# Substitutions in a minibinder against a copper chaperone

The target is a copper chaperone.

Target sequence: MRGVVSQLKRLGIRGIVLGMACAIAGCGQWASSFSPTGTDLSSMGRGVDFYLKDTEGTPRPLRSFRGKVLVLFFGFTNCPDVCPTTLARAAQVKRALGADAAQVQFAFATLDPQRDVPNVLRTYVKAFDPDFIGLTGSEGEIRVAADNLKVVYAKVPMGKTYTIDHSTRSFVFDREGKLRVGLTHEQTVETVAADIRQVLALQ

Starting binder sequence: QADRFVDLLDLRFEQASGTFDPEVRREAERFLREYKRAIRRRDRELFRRLTREFRRLANRQGEELRDLFNFWKNIYLFAMQQ

Computed backbone of the complex, before any changes:
Amino acid sequence: MRGVVSQLKRLGIRGIVLGMACAIAGCGQWASSFSPTGTDLSSMGRGVDFYLKDTEGTPRPLRSFRGKVLVLFFGFTNCPDVCPTTLARAAQVKRALGADAAQVQFAFATLDPQRDVPNVLRTYVKAFDPDFIGLTGSEGEIRVAADNLKVVYAKVPMGKTYTIDHSTRSFVFDREGKLRVGLTHEQTVETVAADIRQVLALQ
Amino acid sequence: QADRFVDLLDLRFEQASGTFDPEVRREAERFLREYKRAIRRRDRELFRRLTREFRRLANRQGEELRDLFNFWKNIYLFAMQQ
């Protein structure tokens, strides 16, 4: 009787210690940090909202994008470089995402509703990808949306017309509508796709 | 596929063309036709020649023509990545 009881106690103690060590190590490994290449904006997300409409006139408040990761960029169709290169990168990022792209919506909000009338804005965004949407609104609605995201912009005289100086960051919202990442203009297709996948993994 | 990029060239030209003098407008229209051809044919040698020639014109003119040049160049480069 003494040897049998001793073996059972040793097996039981060793099994418990192994089980506890695996659980502790497993918890540490599976709680990976959110570490985007872009700026982590998760702490800024409180009070971030907007109310805009698409080029069909349908209301598109931030909450209407719930269920998808939203990638939002503010620009205007007369922008010669930053806007077409940003949308071109977004089209390449969509291709790089493969099947994950079904969970992502790319949107372009105009800072220039006076010139970027619905047909102009639609033609512009759809040329880069048929699933891209244009967002617009009144001057006041656009100002509120930009201010909520700390997008700075101003009209600057240019000969007989004007240009707009504006912030070049894109914004990534998770599928619950929380702001998570500020993408820089200088990021590659690969690092943008990786950041979007990290945001997808938060759900 | 090429047609949507050609449409972007036209869109930007229509937005800018009201600021051009008649001679500048006529030259820009020539470049528009040639860039459309370069996109449709994927003609890199035509694109390089056009870009050199257009840059020289844009540098002599104003910011509006330089912006148009940069936009058309960027659309061609994007179209060739498709």
């Amino acid at each position: 009787m003494r040897g049998v009881v001793s073996q059972l106690k040793r097996l039981g103690i060793r099994g418990i210690v192994l089980g506890m060590a695996c659980a502790i190590a497993g918890c540490g490994q599976w709680a990976s940090s959110f570490s985007p290449t872009g700026t982590d904006l998760s702490s800024m997300g409180r009070g971030v909202d907007f109310y805009l409409k698409d080029t069909e006139g349908t209301p598109r408040p931030l909450r209407s994008f719930r269920g998808k990761v939203l990638v939002l960029f503010f620009g205007f169709t007369n922008c010669p470089d930053v806007c077409p290169t940003t949308l071109a990168r977004a089209a390449q990022v969509k291709r790089a995402l493969g099947a994950d792209a079904a969970q992502v919506q790319f949107a372009f909000a105009t800072l220039d509703p006076q010139r970027d009338v619905p047909n102009v804005l639609r033609t512009y965004v759809k040329a880069f990808d048929p699933d891209f949407i244009g967002l617009t609104g009144s001057e006041g609605e656009i100002r509120v949306a930009a201010d909520n995201l700390k997008v700075v912009y101003a009209k600057v005289p240019m000969g007989k017309t004007y240009t707009i100086d504006h912030s070049t960051r894109s914004f990534v919202f998770d599928r619950e509508g929380k702001l998570r990442v500020g993408l820089t203009h200088e990021q590659t297709v690969e690092t943008v796709a990786a950041d979007i996948r990290q945001v997808l993994a938060l759900q | 596929q090429a047609d949507r990029f050609v449409d972007l060239l036209d869109l930007r030209f229509e937005q800018a063309s009201g600021t051009f003098d008649p001679e500048v407008r006529r030259e820009a229209e020539r470049f528009l036709r040639e860039y459309k051809r370069a996109i449709r044919r994927r003609d890199r040698e035509l694109f390089r020649r056009l870009t050199r020639e257009f840059r020289r014109l844009a540098n002599r003119q104003g910011e509006e023509l330089r912006d148009l040049f940069n936009f058309w160049k960027n659309i061609y480069l994007f179209a060739m990545q498709q």

The structures and binding effects described here may be plausible, but all are computed predictions rather than measurements.

## Trial 1: R4L

Q: Does R4L cost us anything in predicted binding to the target?

A: Yes, some binding is predicted to be lost. In the parent sequence, meaning the best design so far, R4 sits in the binder's first helix, resting against target A127 and hydrogen bonding to its backbone. Leucine still touches A127, but its side chain cannot donate a hydrogen bond, which probably explains the loss.

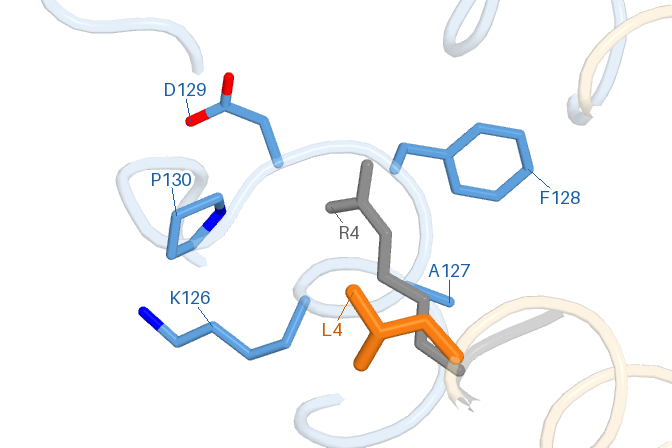
R4L beside target K126, A127 and F128, with the old side chain in gray, the new one in orange and target residues in blue. Each close-up shows one of several predicted models, with close polar atoms joined by dashes; only those that persist from model to model count as bonds in the text.

## Trial 2: R4H

Q: Does R4H weaken or strengthen binding to the target?

A: It is predicted to weaken it. Histidine keeps the contact with target A127 but not the hydrogen bond. Although its ring can donate one, it may be too short to reach the backbone as arginine does.

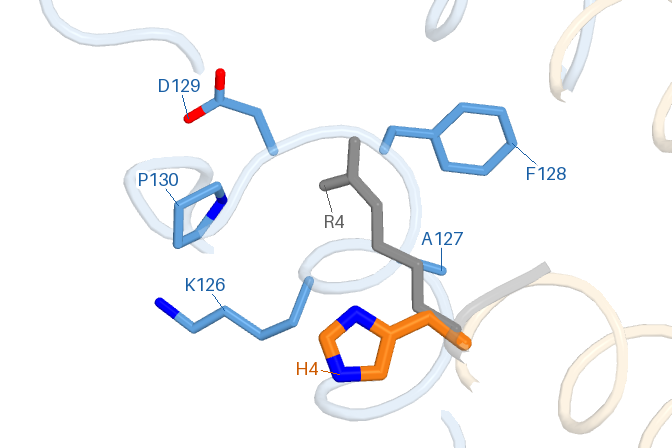
R4H with target residues K126 through P130.

## Trial 3: R4M

Q: Does R4M weaken the interaction between the binder and the target?

A: Yes, the modelled interaction weakens. Long, flexible methionine lies against target K126 as well as A127, yet the backbone hydrogen bond is gone again. The added contact apparently cannot make up for arginine's polar tip.

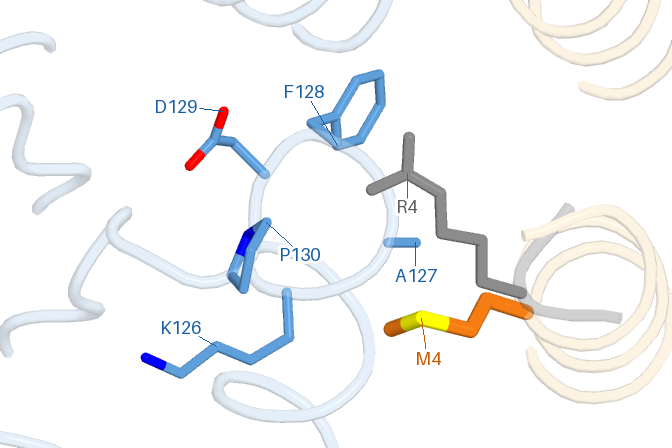
R4M near target K126, A127 and F128.

## Trial 4: L8E

Q: Does L8E weaken binding?

A: Yes, the predicted loss is large. L8, in the binder's first helix, nestles against target Y124, A127 and F128. With glutamate there, the binder has no reliable modelled placement, so new contacts cannot be described. A charged group is probably a poor replacement for leucine on this largely nonpolar patch.

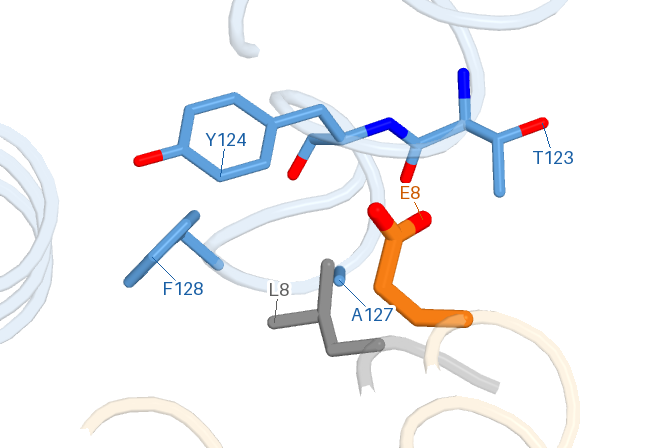
L8E with target T123, Y124, A127 and F128.

## Trial 5: F78D

Q: Does F78D cost any binding to the target?

A: Yes, it is expected to cost binding. F78, in the binder's fourth helix, covers target A88, A91 and F128, whereas aspartate reaches only A88. The likely trouble is that a short, charged side chain leaves much of this hydrophobic surface uncovered.

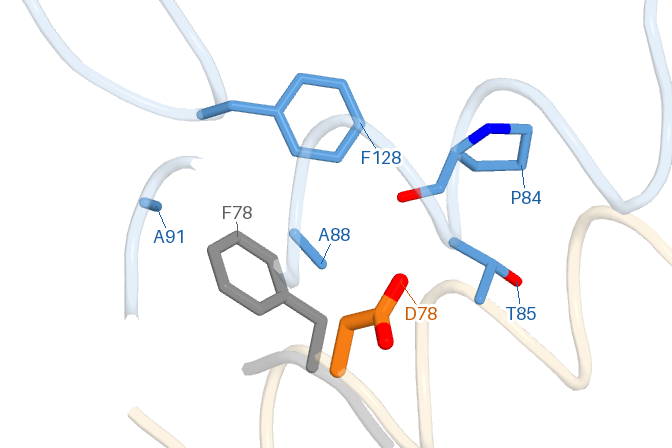
F78D facing target A88, A91 and F128.

## Trial 6: L8F

Q: Is binding to the target weaker or stronger with L8F?

A: Much weaker, by the prediction. Phenylalanine is hydrophobic like leucine, but no dependable bound arrangement emerges. The space that leucine fills beside target Y124, A127 and F128 may not accommodate a rigid ring, suggesting that shape matters as well as polarity.

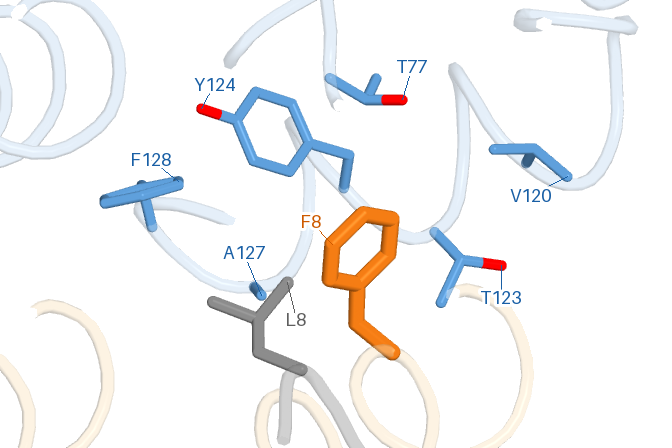
L8F among target residues including Y124, A127 and F128.

## Trial 7: Q82F

Q: Does Q82F weaken the interaction with the target?

A: No, the predicted interaction is essentially unaffected. Q82, the binder's last residue, lies just past the fourth helix and hydrogen bonds to target R95. Phenylalanine leans against that arginine instead, and the exchange seems about even. The parent sequence keeps Q82.

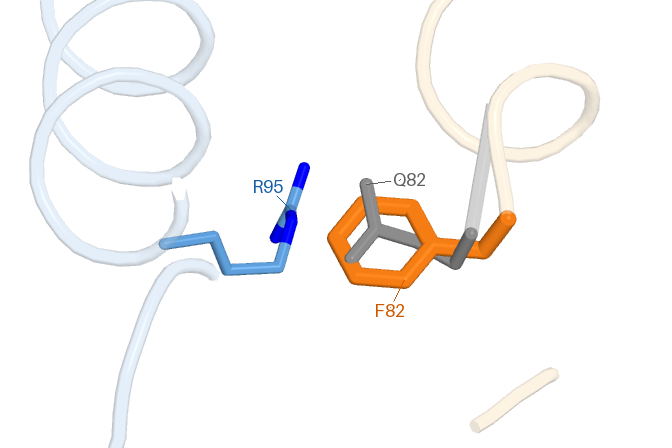
Q82F next to target R95.

## Trial 8: L8Y

Q: Does L8Y weaken binding?

A: Yes, it sharply reduces predicted binding. Leucine's fit against target Y124, A127 and F128 gives way to an uncertain placement of the binder. Tyrosine brings phenylalanine's bulk plus a hydroxyl group, so the result agrees with a site that is particular about shape.

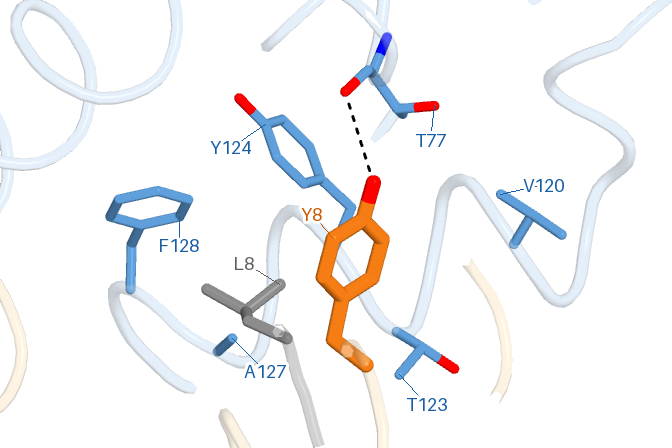
L8Y with target T123, Y124, A127 and F128.

## Trial 9: E63P

Q: Does E63P cost us anything in binding to the target?

A: No, the design gains predicted binding. E63, in the binder's fourth helix, touches target M158, and proline does the same, so this contact does not explain the gain. Proline's nonpolar ring may suit methionine better than a charged glutamate does, or its restricted backbone may favor a useful local shape. E63P is carried forward in the parent sequence.

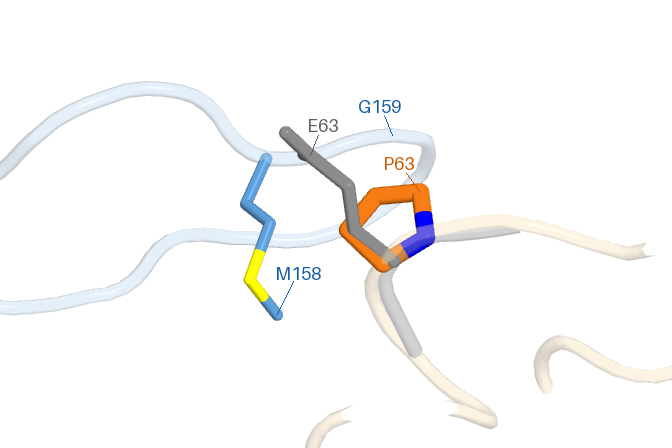
E63P beside target M158 and G159.

## Trial 10: Q82W

Q: Does Q82W weaken or strengthen binding to the target?

A: Neither; predicted binding is about steady. Tryptophan trades glutamine's hydrogen bond to target R95 for packing against R95 and A91, while binder L11 loses touch with target V120. As with phenylalanine, an aromatic ring at this end of the chain brings no clear advantage, and Q82 stays.

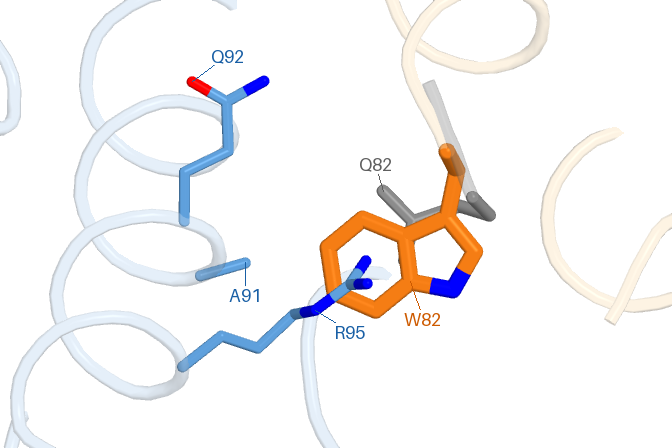
Q82W with target A91, Q92 and R95.

## Trial 11: F71T

Q: Does F71T weaken the interaction between the binder and the target?

A: Yes, the computed interaction is far weaker. F71, in the binder's fourth helix, sits against target P80, P84 and Y124, and in the current parent sequence its backbone also hydrogen bonds to that of P80. Threonine leaves the binder without a trustworthy docking position. It is probably too small and polar to replace a ring that spans the prolines and tyrosine.

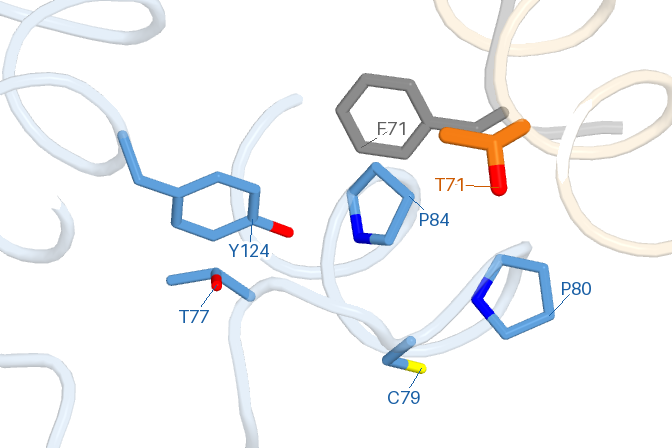
F71T near target P80, P84 and Y124.

## Trial 12: R4F

Q: Does R4F weaken binding?

A: Yes, by a wide margin in the prediction. Phenylalanine contacts target K126 and A127 but, like every replacement tried here, lacks arginine's hydrogen bond to the A127 backbone. The backbone bond between binder F71 and target P80 also disappears. Methionine touches the same residues with a smaller penalty, albeit in the earlier parent sequence, so the contacts do not fully explain the size of this drop.

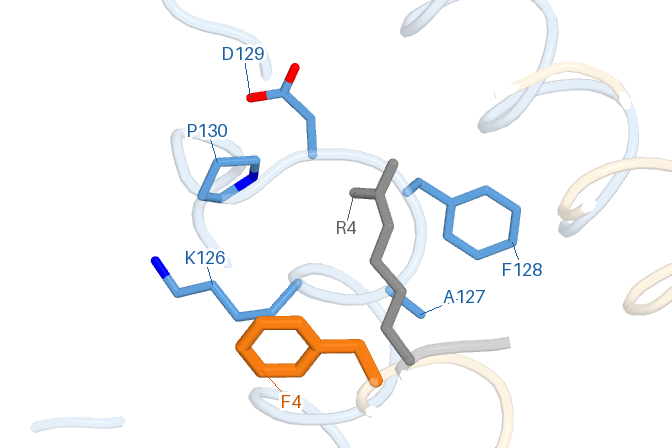
R4F alongside target K126, A127 and F128.

## Trial 13: F78M

Q: Does F78M cost any binding to the target?

A: Yes, modelled binding falls. Methionine keeps target A88 and picks up P84 and T85, but gives up A91 and F128. Elsewhere, binder I75 parts from target F128, and binder R12 and F71 lose their hydrogen bonds to the backbones of target N78 and P80, respectively. Together with the aspartate result, this suggests that the broad ring covers A91 and F128 in a way that neither replacement can.

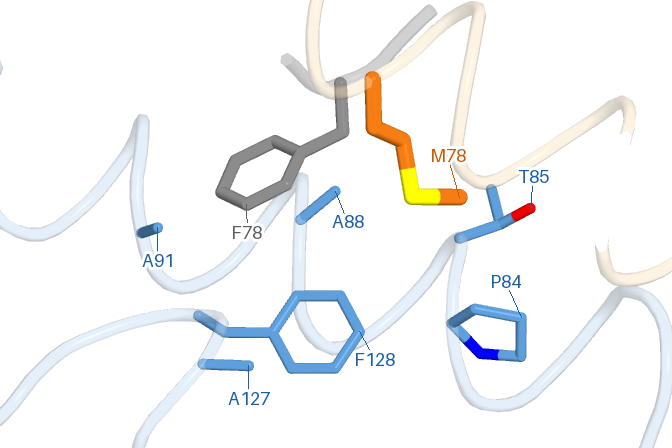
F78M with target P84, T85, A88, A91 and F128.

## Trial 14: L11F

Q: Is binding to the target weaker or stronger with L11F?

A: It is predicted to be far weaker. L11, in the binder's first helix, lies against target V120 and Y124, whereas phenylalanine touches only V120. The larger ring may be unable to settle beside Y124, the tyrosine that binder L8 and F71 also lean on.

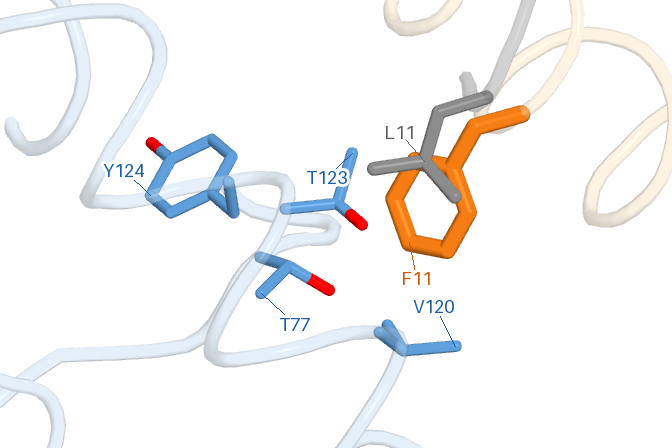
L11F near target V120, T123 and Y124.

## Trial 15: L8M

Q: Does L8M weaken the interaction with the target?

A: Yes, the predicted interaction weakens greatly. Methionine still meets target Y124, A127 and F128, so its own contacts do not account for the result. However, binder L11 shifts from target Y124 to T123, and the hydrogen bonds from binder R12 to target N78 and from binder F71 to target P80 vanish. Leucine's compact, branched shape may seat the helix in a way that none of the tested alternatives reproduces.

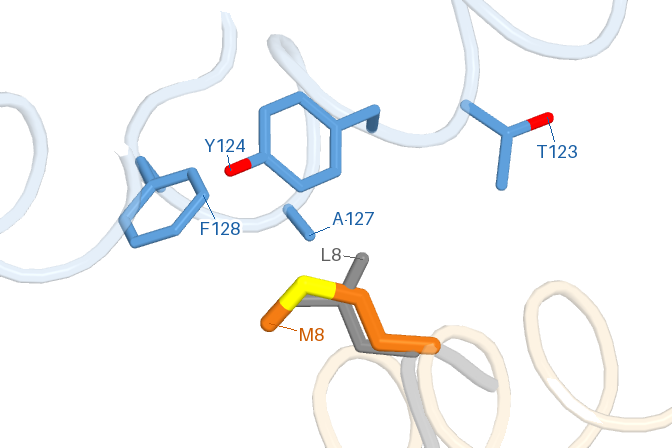
L8M facing target T123, Y124, A127 and F128.

## Trial 16: R12Y

Q: Does R12Y weaken binding?

A: Yes, a large loss is predicted. R12, in the binder's first helix, lies along target N78 and hydrogen bonds to its backbone. With tyrosine, where the binder sits becomes uncertain. A stiff aromatic ring may be unable to follow this polar target loop as a flexible arginine can.

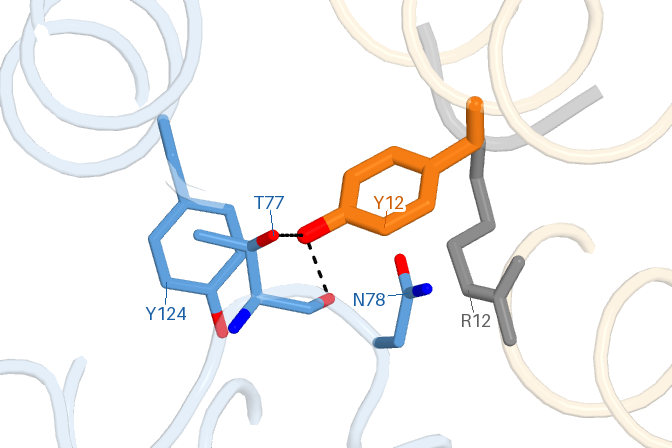
R12Y with target T77, N78 and Y124.

## Trial 17: R12L

Q: Does R12L cost us anything in binding to the target?

A: Yes, expected binding declines, though less than with tyrosine. Leucine loses both the packing and the hydrogen bond with target N78 and only grazes T77. Binder L11 gains contact with target T123, and binder F71 with target T77 and C79, but these do not compensate. Arginine's reach and polarity seem better suited to the loop.

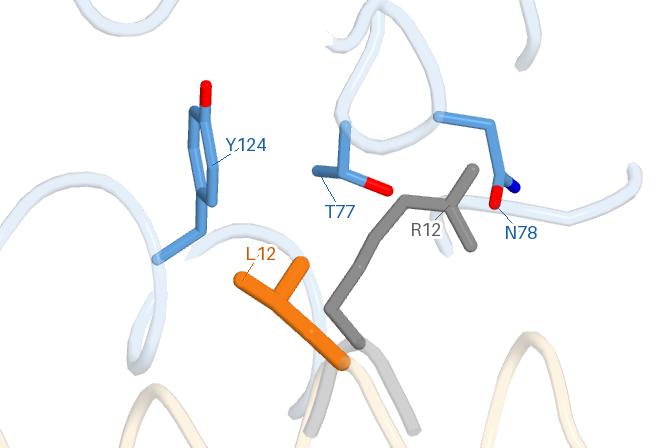
R12L beside target T77, N78 and Y124.

## Trial 18: N70R

Q: Does N70R weaken or strengthen binding to the target?

A: It strengthens predicted binding. N70, in the binder's fourth helix, only brushes target P80. The longer arginine lies against P80 and forms a salt bridge with target D81, and this pairing of opposite charges probably drives the gain. The backbone bond between binder F71 and target P80 is lost here too, so it appears dispensable. N70R is carried forward.

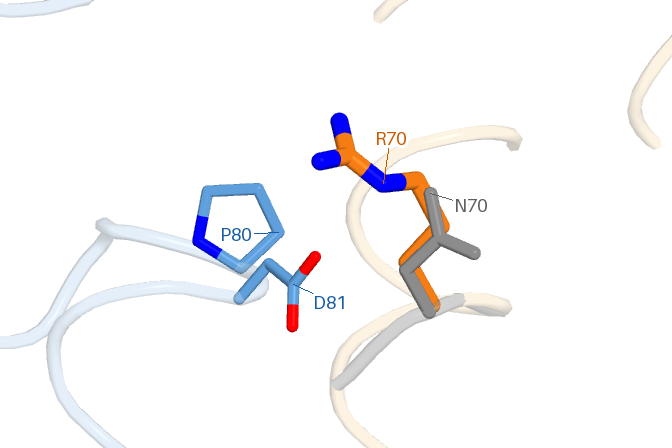
N70R with target P80 and D81.

## The resulting design

The best design overall combines E63P and N70R. It is predicted to bind far better than the starting binder, and its interface is modelled with confidence.

Final binder sequence: QADRFVDLLDLRFEQASGTFDPEVRREAERFLREYKRAIRRRDRELFRRLTREFRRLANRQGPELRDLFRFWKNIYLFAMQQ

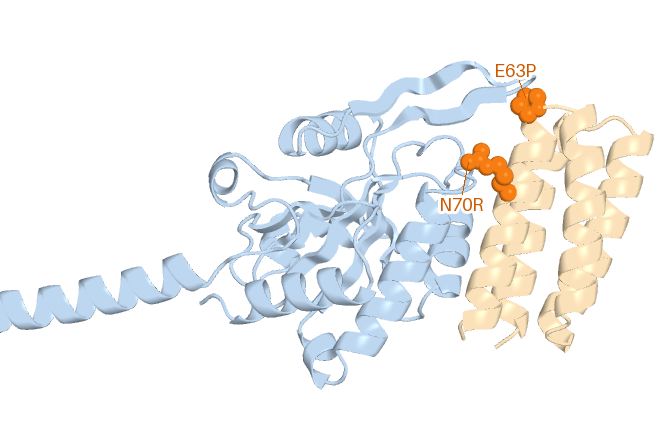
The whole final complex, with the target in pale blue, the binder in pale orange and the side chains that differ from the start as orange spheres.

## What this target wants from a binder

The predictions favor a closely fitted hydrophobic core formed by the binder's first and fourth helices. Binder L8 and L11 cover target V120, Y124, A127 and F128 between them. Binder F71 spans target P80, P84 and Y124, while binder F78 covers target A88, A91 and F128. Leucine is preferred at the former pair of positions and phenylalanine at the latter.

Around that core, the predictions favor long, polar side chains. Binder R4 hydrogen bonds to the target backbone at A127 and, in the final model, F128. Binder R12 rests against target N78, though its hydrogen bond is absent from the final model, and binder R70 pairs with target D81. Proline is preferred to glutamate at binder position 63, beside target M158, while position 82 tolerates glutamine, phenylalanine or tryptophan. Binder Q15, N74 and Q81 also form hydrogen bonds to the target, but their importance is untested.

The predictions argue against aromatic rings at binder positions 4, 8, 11 and 12, charge at position 8, and small polar or charged residues at 71 and 78. Even methionine, a seemingly mild replacement, is disfavored at 8 and 78, where the right shape appears to matter along with a nonpolar surface.